The site on this bacterial chemotaxis protein posed a problem of mixed chemistry. Its mostly helical surface set aliphatic and aromatic side chains beside acidic and other polar ones, so a binder had to cover greasy patches without stranding polar groups away from water. The binder was a nanobody (VHH), and each mutant was compared with the parent sequence, meaning the best design up to that point. All structures and binding outcomes described here were computed, not measured.

Target sequence: MTDENRKIWERISSYAEEALKDIDPQKTQVSVQLDALRPVMNEIAAEKGMSLEDVFILYMDLASEAAVEAEAKFQAEMGEEGQGFSGRANSL

Starting nanobody: QLQLVESGGGLVQAGGSLRLSCTASGSDYSMGWFRQGPGKEREFVAVILWGEGSTYYVDSVKGRFTISRDNAKNTLYLQMNSLKSEDTAVYYCAAFYLFSPGFMYWGKGTRVTVSS

In silico complex, binder last:
């Protein structure tokens, strides 16, 4: 993940942590969650000259990169580097 | 724990079609497909959001790929039409809560090879 993309990832993630801190994502409509994140996503869209949809797609890419990084770190800590753990949940 | 099992990958000629499947052991997740081509990072392909069922696609697959879900079978699908060599990748099924970055589950992946 580039330095610029990491800043975007951290910005959205930090905003989401606060904006969604009191909700259960399994019991809350996704539209409510998207609306809560609209301010930070609109700011990024304006700054980068992107549509809101493109910012969402970028976030999906960044979330996957973060998940891959977390899985690799977990495997290194377990001493199982190089194992095919693609079917495992990311560590919490 | 949520388990995801992909199937349907294979070798296909350019212009051809494949249908990927992903069976989930649970429900109530947004689900999507990601892919990793040779020498590339894993990239977003398509998502279907939980509840409302909205779908989003990366531009390179719009009009060619269709994501869908059969809730009765807890199965996610990706219909891939008009395949191109650049679609060659390992395709991963994913399940997650939107905006909860510590909670993304992955399948083992299924390989799609598109030959000219």
């Amino acid at each position: 993940m580039t330095d610029e993309n990491r800043k975007i990832w951290e910005r959205i993630s930090s905003y989401a942590e606060e904006a969604l801190k009191d909700i259960d994502p399994q019991k809350t409509q996704v539209s409510v969650q998207l609306d809560a994140l609209r301010p930070v996503m609109n700011e990024i869209a304006a700054e980068k000259g992107m549509s809101l949809e493109d910012v969402f797609i970028l976030y999906m890419d960044l979330a996957s990169e973060a998940a891959v990084e977390a899985e690799a770190k977990f495997q290194a800590e377990m001493g199982e580097e190089g194992q095919g753990f693609s079917g495992r949940a990311n560590s919490l | 724990q949520l388990q995801l099992v992909e199937s349907g990958g294979g070798l296909v000629q350019a212009g051809g079609s494949l249908r990927l499947s992903c069976t989930a052991s649970g429900s109530d997740y947004s689900m999507g497909w990601f892919r990793q081509g040779p020498g590339k990072e894993r990239e977003f392909v398509a998502v279907i959001l939980w509840g409302e069922g909205s779908t989003y696609y990366v531009d390179s697959v719009k009009g060619r790929f269709t994501i869908s879900r059969d809730n009765a079978k807890n199965t996610l699908y990706l219909q891939m039409n008009s395949l191109k060599s650049e679609d060659t990748a390992v395709y991963y099924c994913a399940a997650f809560y939107l905006f909860s970055p510590g909670f993304m589950y992955w399948g083992k992946g299924t390989r799609v090879t598109v030959s000219s």

Residues are numbered sequentially along each chain, without an antibody numbering scheme, and belong to the nanobody unless identified as the target's.

## Mutant 1: L49Y/E52Y

L49Y/E52Y was predicted to be strongly deleterious. In the parent sequence, L49 rested against target V30, while E52 only grazed target V30 and S31. The mutant could not be placed reliably on the target, so there were no new contacts to interpret, and neither tyrosine could be singled out.

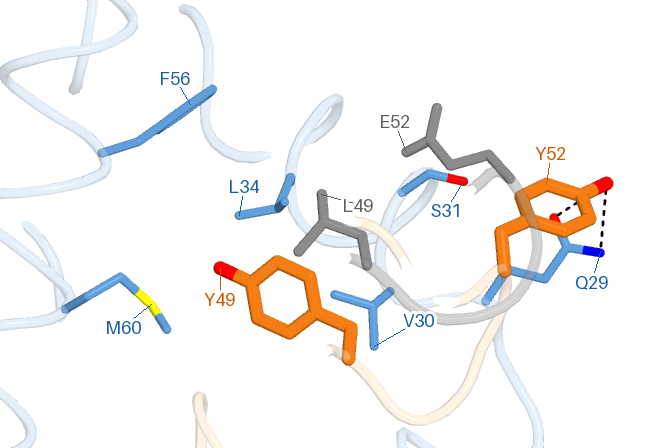
L49Y/E52Y near target V30, S31, L34 and F56, with old side chains in gray, new ones in orange and target residues in blue. Dashes in these pictures mark polar contacts in a single prediction; the description keeps to bonds found in a majority of the models.

## Mutant 2: L49Y

L49Y alone was predicted to bind much worse. Again the model gave no trustworthy arrangement of the complex, showing that this substitution was sufficient for a large loss. Leucine's place against target V30 may have been poorly suited to a longer, rigid ring with a polar tip.

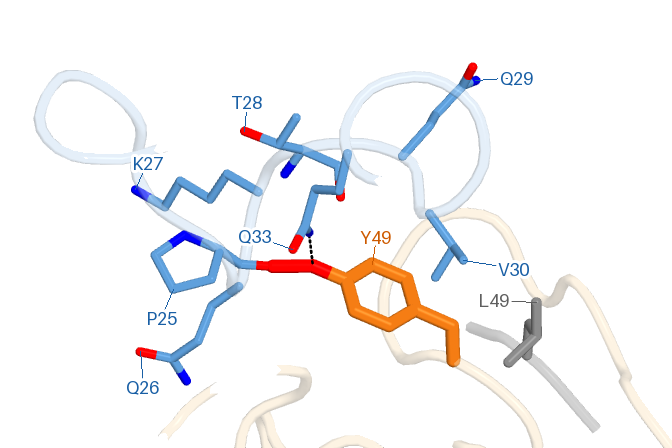
L49Y beside target P25, Q26, V30 and Q33.

## Mutant 3: F99R/G102L

The pair F99R/G102L was predicted to be deleterious. F99 had nestled among target L20, Q33, L34, L37, M41 and Y59, whereas arginine merely brushed L20 and Y59 of that group. L102 gained packing against target Y59 and A63. Putting a charge into a largely hydrophobic pocket was the likelier cause, although the substitutions were not separated.

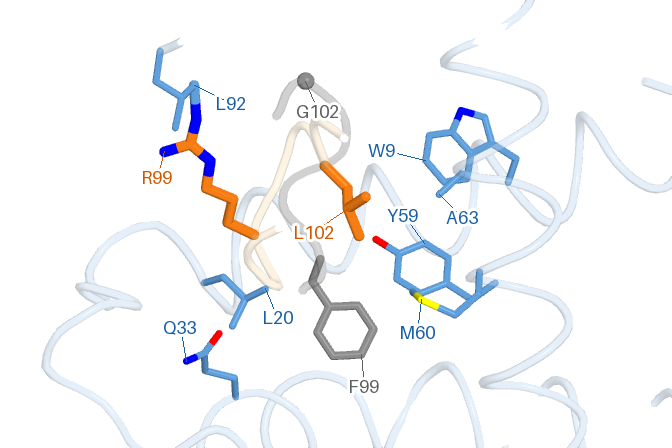
F99R/G102L with target L20, Q33, Y59 and A63.

## Mutant 4: S27Y

S27Y was predicted to be neutral and was not kept. Neither serine nor tyrosine made a lasting contact with the target, so the added aromatic surface apparently had nothing to cover. Elsewhere, P101 lost its packing with target W9, and M104 with target A67, at no evident net cost.

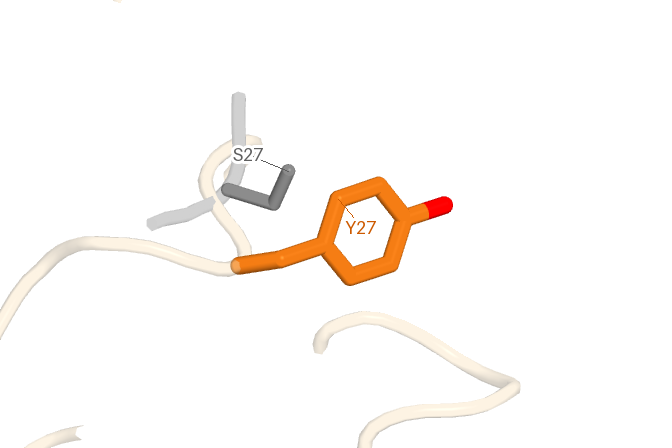
S27Y, with no target residue near enough to be drawn.

## Mutant 5: Y56G/F103M

With Y56G/F103M, the nanobody was predicted to bind worse. The ring of Y56 had lain against target E53 and F56, and glycine, having no side chain, gave up that packing. Position 103 had no stable contact before or after, which pointed to the missing tyrosine as the probable cause.

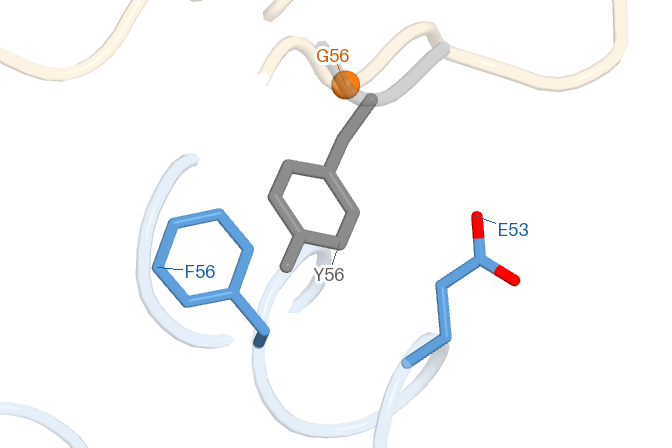
Y56G next to target E53 and F56.

## Mutant 6: P101A

P101A was predicted to be beneficial, and this mutant became the parent sequence. Proline, in the third binding loop (CDR3), had packed against target W9, which alanine only skimmed. The contacts therefore did not explain the gain. Removing the proline ring may have relieved crowding or let the loop backbone settle more comfortably.

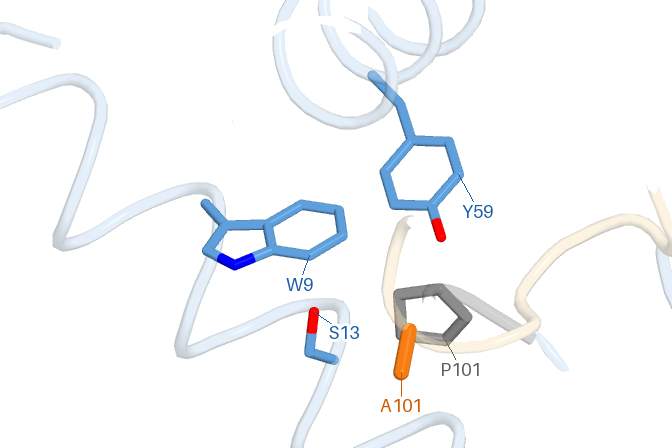
P101A near target W9, S13 and Y59.

## Mutant 7: Y105L

Made on the new parent sequence, Y105L was predicted to bind worse. Tyrosine had made glancing contact with target L92, and leucine held no steady contact, although V47 now met target F56 and W50 met target Q26. So faint a lost contact hardly accounted for the result; the ring may also have supported the loop's shape.

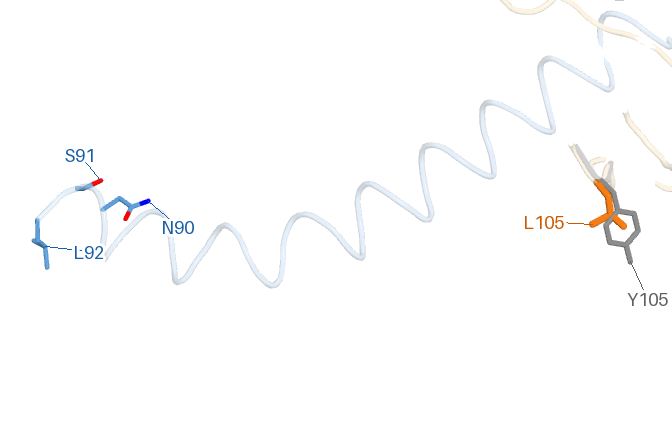
Y105L alongside target N90, S91 and L92.

## Mutant 8: S30N/F99L

S30N/F99L was predicted to bind better, and both substitutions were carried forward. Position 30 stayed in marginal contact with target V30. Leucine at 99 kept target L20, Q33 and L37, but traded target L34, M41 and Y59 for A16, A19 and I23.

Its neighbours adjusted too: L98 gained packing with target Q33 and a backbone hydrogen bond to target Y59, and A101 settled against that same tyrosine, while F34 lost target M60. A branched aliphatic side chain plausibly let the whole loop seat better, though a contribution from S30N could not be excluded.

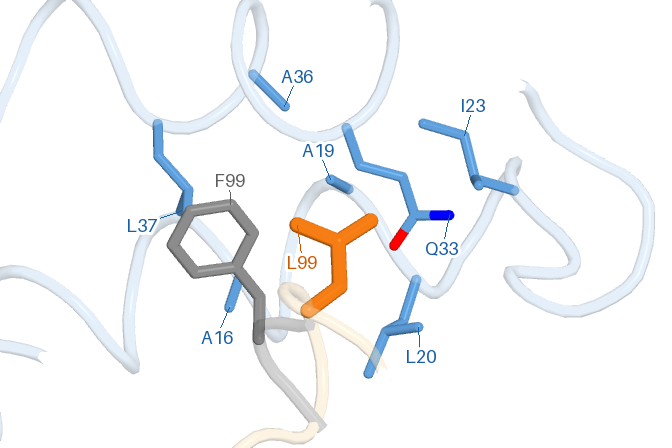
F99L among target A16, A19, L20, I23, Q33 and L37.

## Mutant 9: F103N

F103N was predicted to be neutral, leaving the parent sequence unchanged. By this stage F103 lay against target R88, a contact that asparagine did not maintain. Aromatic rings can pair favorably with arginine, but this pairing seemed to contribute little.

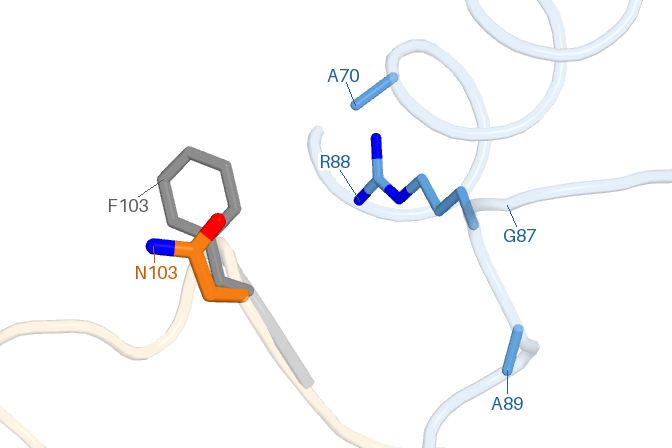
F103N near target A70, G87, R88 and A89.

## Mutant 10: L99V/G102Y

L99V/G102Y was predicted to be highly deleterious. Of the pocket that leucine had filled, the shorter valine retained only target L20. Y102 packed against target W9 and formed a hydrogen bond to target E17 and a backbone hydrogen bond to target S86. These additions may have failed to repay an underfilled pocket, or the tyrosine may itself have pulled the loop out of place.

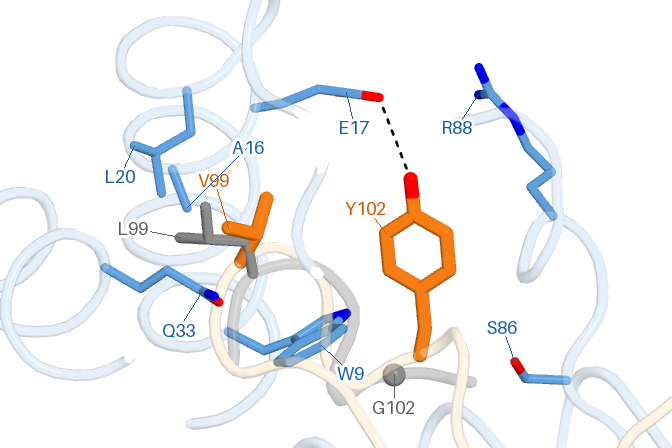
L99V/G102Y with target W9, E17, L20 and S86.

## Mutant 11: A101P

The reversion A101P was predicted to bind worse. Proline contacted target W9, Y59 and A63, where alanine had packed only against the tyrosine. Alanine had now been favored with either phenylalanine or leucine at 99, suggesting that small size or backbone freedom mattered more here than extra contact.

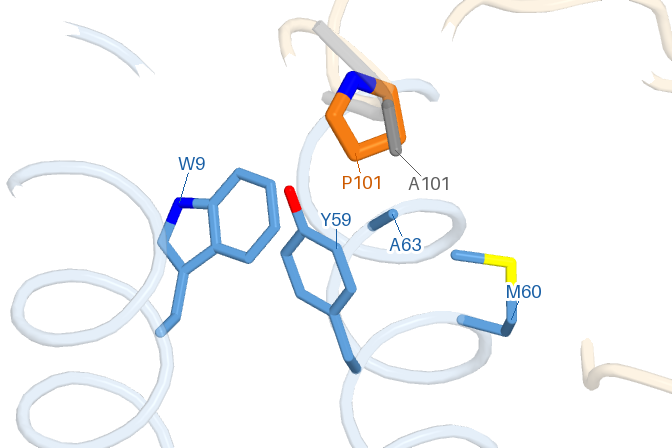
A101P beside target W9, Y59, M60 and A63.

## Mutant 12: M104F

M104F was predicted to be deleterious. Both side chains lay on target A63, S64 and A67, so a change of partners was not the explanation. These small residues formed a shallow patch on a helix, which flexible methionine could probably follow more closely than a flat ring.

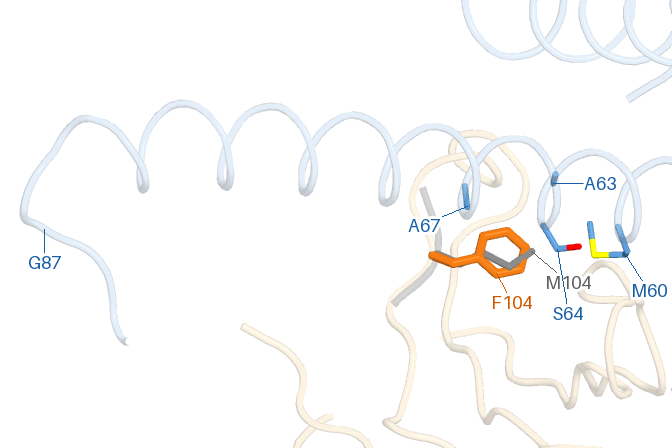
M104F against target A63, S64 and A67.

## Mutant 13: M104W

The M104W mutant was predicted to bind far worse. Tryptophan still reached target A63, S64 and A67, but the nanobody shifted on the target: L98 lost target Q33, and L99 lost target A19 and I23. Together with M104F, this suggested a penalty that grew with ring size, the larger ring disturbing even the pocket around L99.

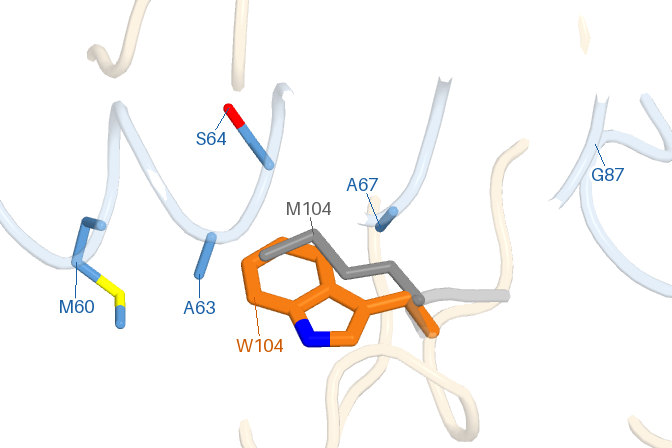
M104W with target M60, A63, S64 and A67.

## Mutant 14: D28G/S100R

D28G/S100R was predicted to be beneficial, and both substitutions entered the parent sequence. Position 28 had no persistent target contact in either form. S100 had none either, but arginine reached target L20, presumably using the hydrocarbon part of its long side chain. Each substitution also made the nanobody's net charge more positive, which may have suited this acidic target, so the credit could not be assigned to one alone.

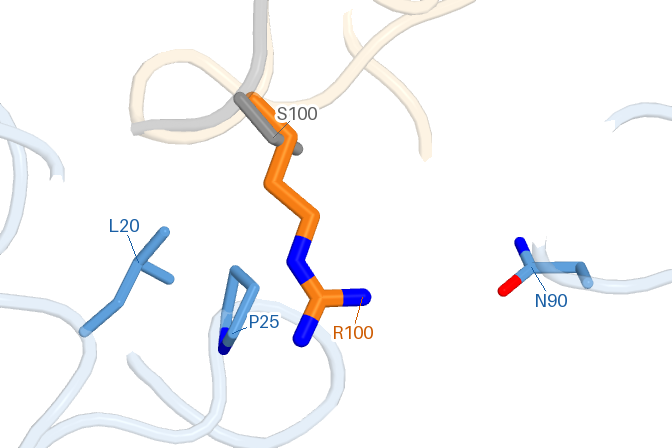
S100R near target L20, P25 and N90.

## Mutant 15: R100S/A101P

Restoring two starting residues with R100S/A101P was predicted to be deleterious. Serine kept only a light touch on target L20, proline added target W9 to the contact with target Y59, and W106 lost target A67. Because A101P had already been unfavorable alone, this mutant could not establish how much the arginine was worth.

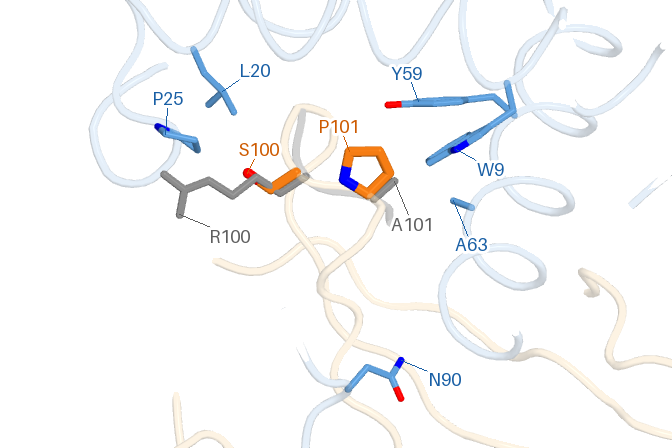
R100S/A101P with target W9, L20, Y59 and A63.

## Mutant 16: L49Y/Y56N

L49Y/Y56N was predicted to bind much worse. Y49 kept target V30 and added target L34, while N56 kept target E53 but exchanged target F56 for I57. In CDR3, L98 gained target L37 but lost target F56 and its backbone hydrogen bond to target Y59, and L99 lost target A16. Extra bulk at 49 may have displaced the loop, consistent with L49Y alone, and removing the ring at 56 may have added to the cost.

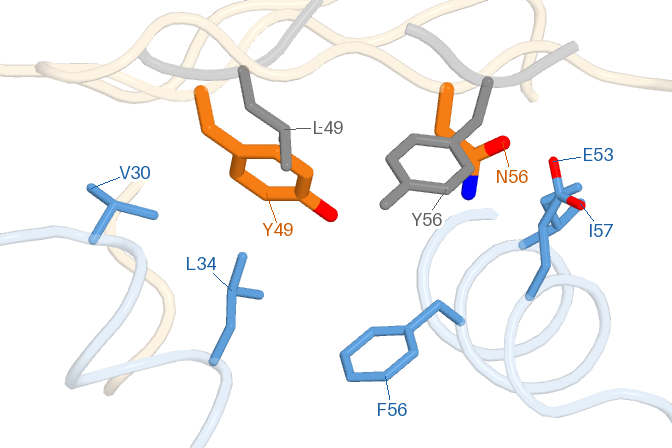
L49Y/Y56N beside target V30, L34, E53, F56 and I57.

## Mutant 17: A101K

A101K was predicted to be strongly deleterious. Lysine left target Y59 and formed a salt bridge with target E17. The nanobody moved as well, separating L98 from target Q33, L99 from target A19 and R100 from target L20. An ion pair competes with water for both partners, and this one apparently could not make up for the lost packing.

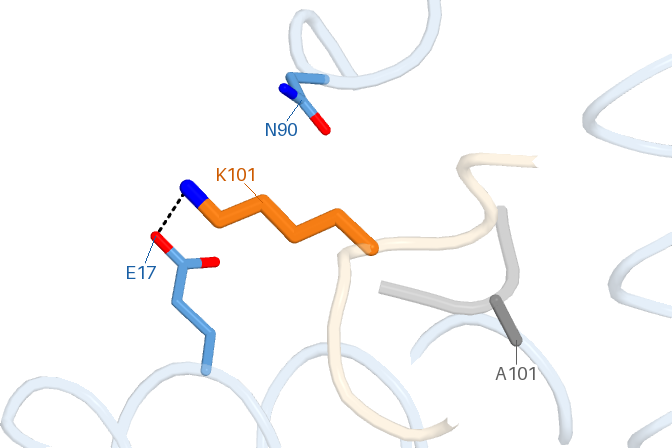
A101K near target E17 and N90, with the parent nanobody superimposed on the mutant's pose.

## Mutant 18: G102I

G102I was predicted to be neutral, so glycine stayed. It had lain loosely near target W9, A63, A66, A67 and A70, and isoleucine made firmer contact with target W9 and A66. Meanwhile, M104 and W106 both lost target A67. The position could evidently accept a larger side chain, but the local gain seemed to be cancelled further along the chain.

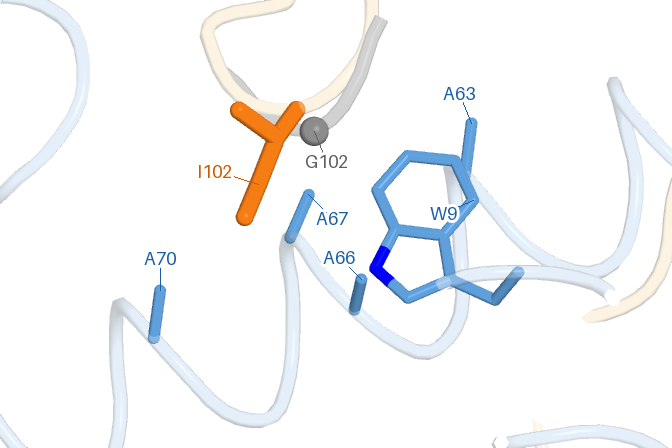
G102I among target W9, A63, A66, A67 and A70.

## Mutant 19: N30D/A101V

With N30D/A101V, the nanobody was predicted to bind far worse. Position 30 still only grazed target V30. Valine extended its contacts from target Y59 to target W9, M60 and A63, and backbone hydrogen bonds appeared from R42 to target S64 and from L99 to target Q33. However, M104 came away from target A63, S64 and A67. The branched valine probably crowded methionine off the helix, although the added negative charge at 30 could also have contributed.

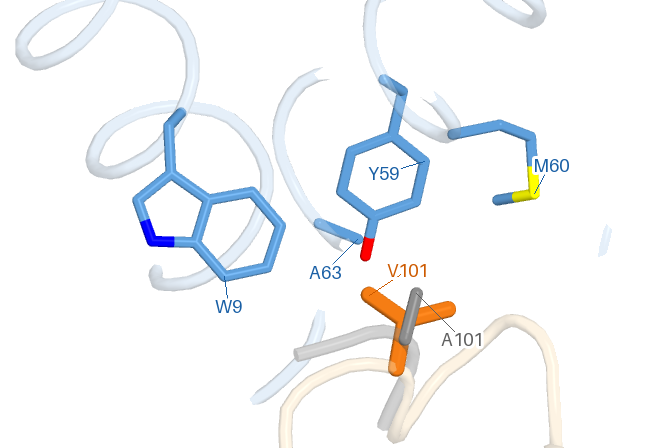
A101V next to target W9, Y59, M60 and A63.

## The resulting design

The best design was mutant 14, which carried D28G/S30N/F99L/S100R/P101A relative to the start. It was predicted to bind far better than the starting nanobody, and its interface was modelled with confidence.

Final nanobody: QLQLVESGGGLVQAGGSLRLSCTASGSGYNMGWFRQGPGKEREFVAVILWGEGSTYYVDSVKGRFTISRDNAKNTLYLQMNSLKSEDTAVYYCAAFYLLRAGFMYWGKGTRVTVSS

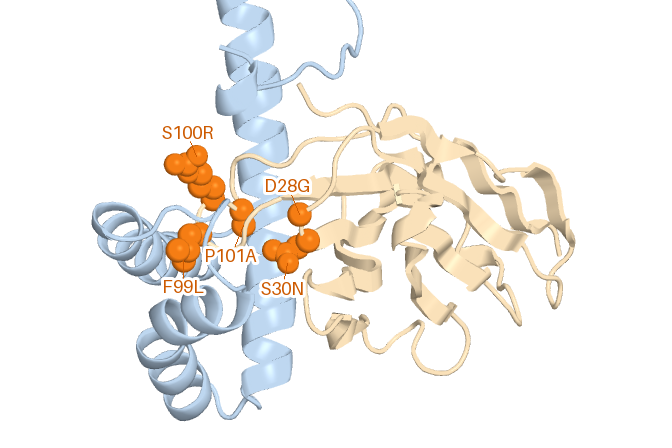
The final complex, with the target in pale blue, the nanobody in pale orange and the side chains that differ from the start as orange spheres.

## What the target wanted from a binder

The predictions favored a closely fitted, largely hydrophobic CDR3. L99 occupied the pocket of target A16, A19, L20, I23, Q33 and L37, while L98 lay against target Q33, L34 and F56 and made a backbone hydrogen bond to target Y59. Small alanine was preferred at 101, flexible methionine at 104 and tyrosine over leucine at 105, each supported by single substitutions. Leucine at 99 and a long arginine at 100, reaching target L20, were favored only as members of pairs.

Outside that loop, the favored designs kept aliphatic L49 against target V30 and aromatic Y56 against target E53 and F56. F34, F44, F96 and W106 covered the target helix from I57 to A67, and K62 formed a salt bridge with target E53, but these positions were never varied. Nor were E41 and D59, which remained near the like charges of target E65 and D54.

Positions 27 and 103 tolerated the single substitutions tried, as 102 tolerated isoleucine, without benefit. The predictions argued against tyrosine at 49, aromatic rings at 104 and proline or lysine at 101. Less directly, they disfavored valine at 101, arginine or valine at 99, and loss of the ring at 56. Above all, they gave no reward for a new contact gained by unseating L98, L99 or M104.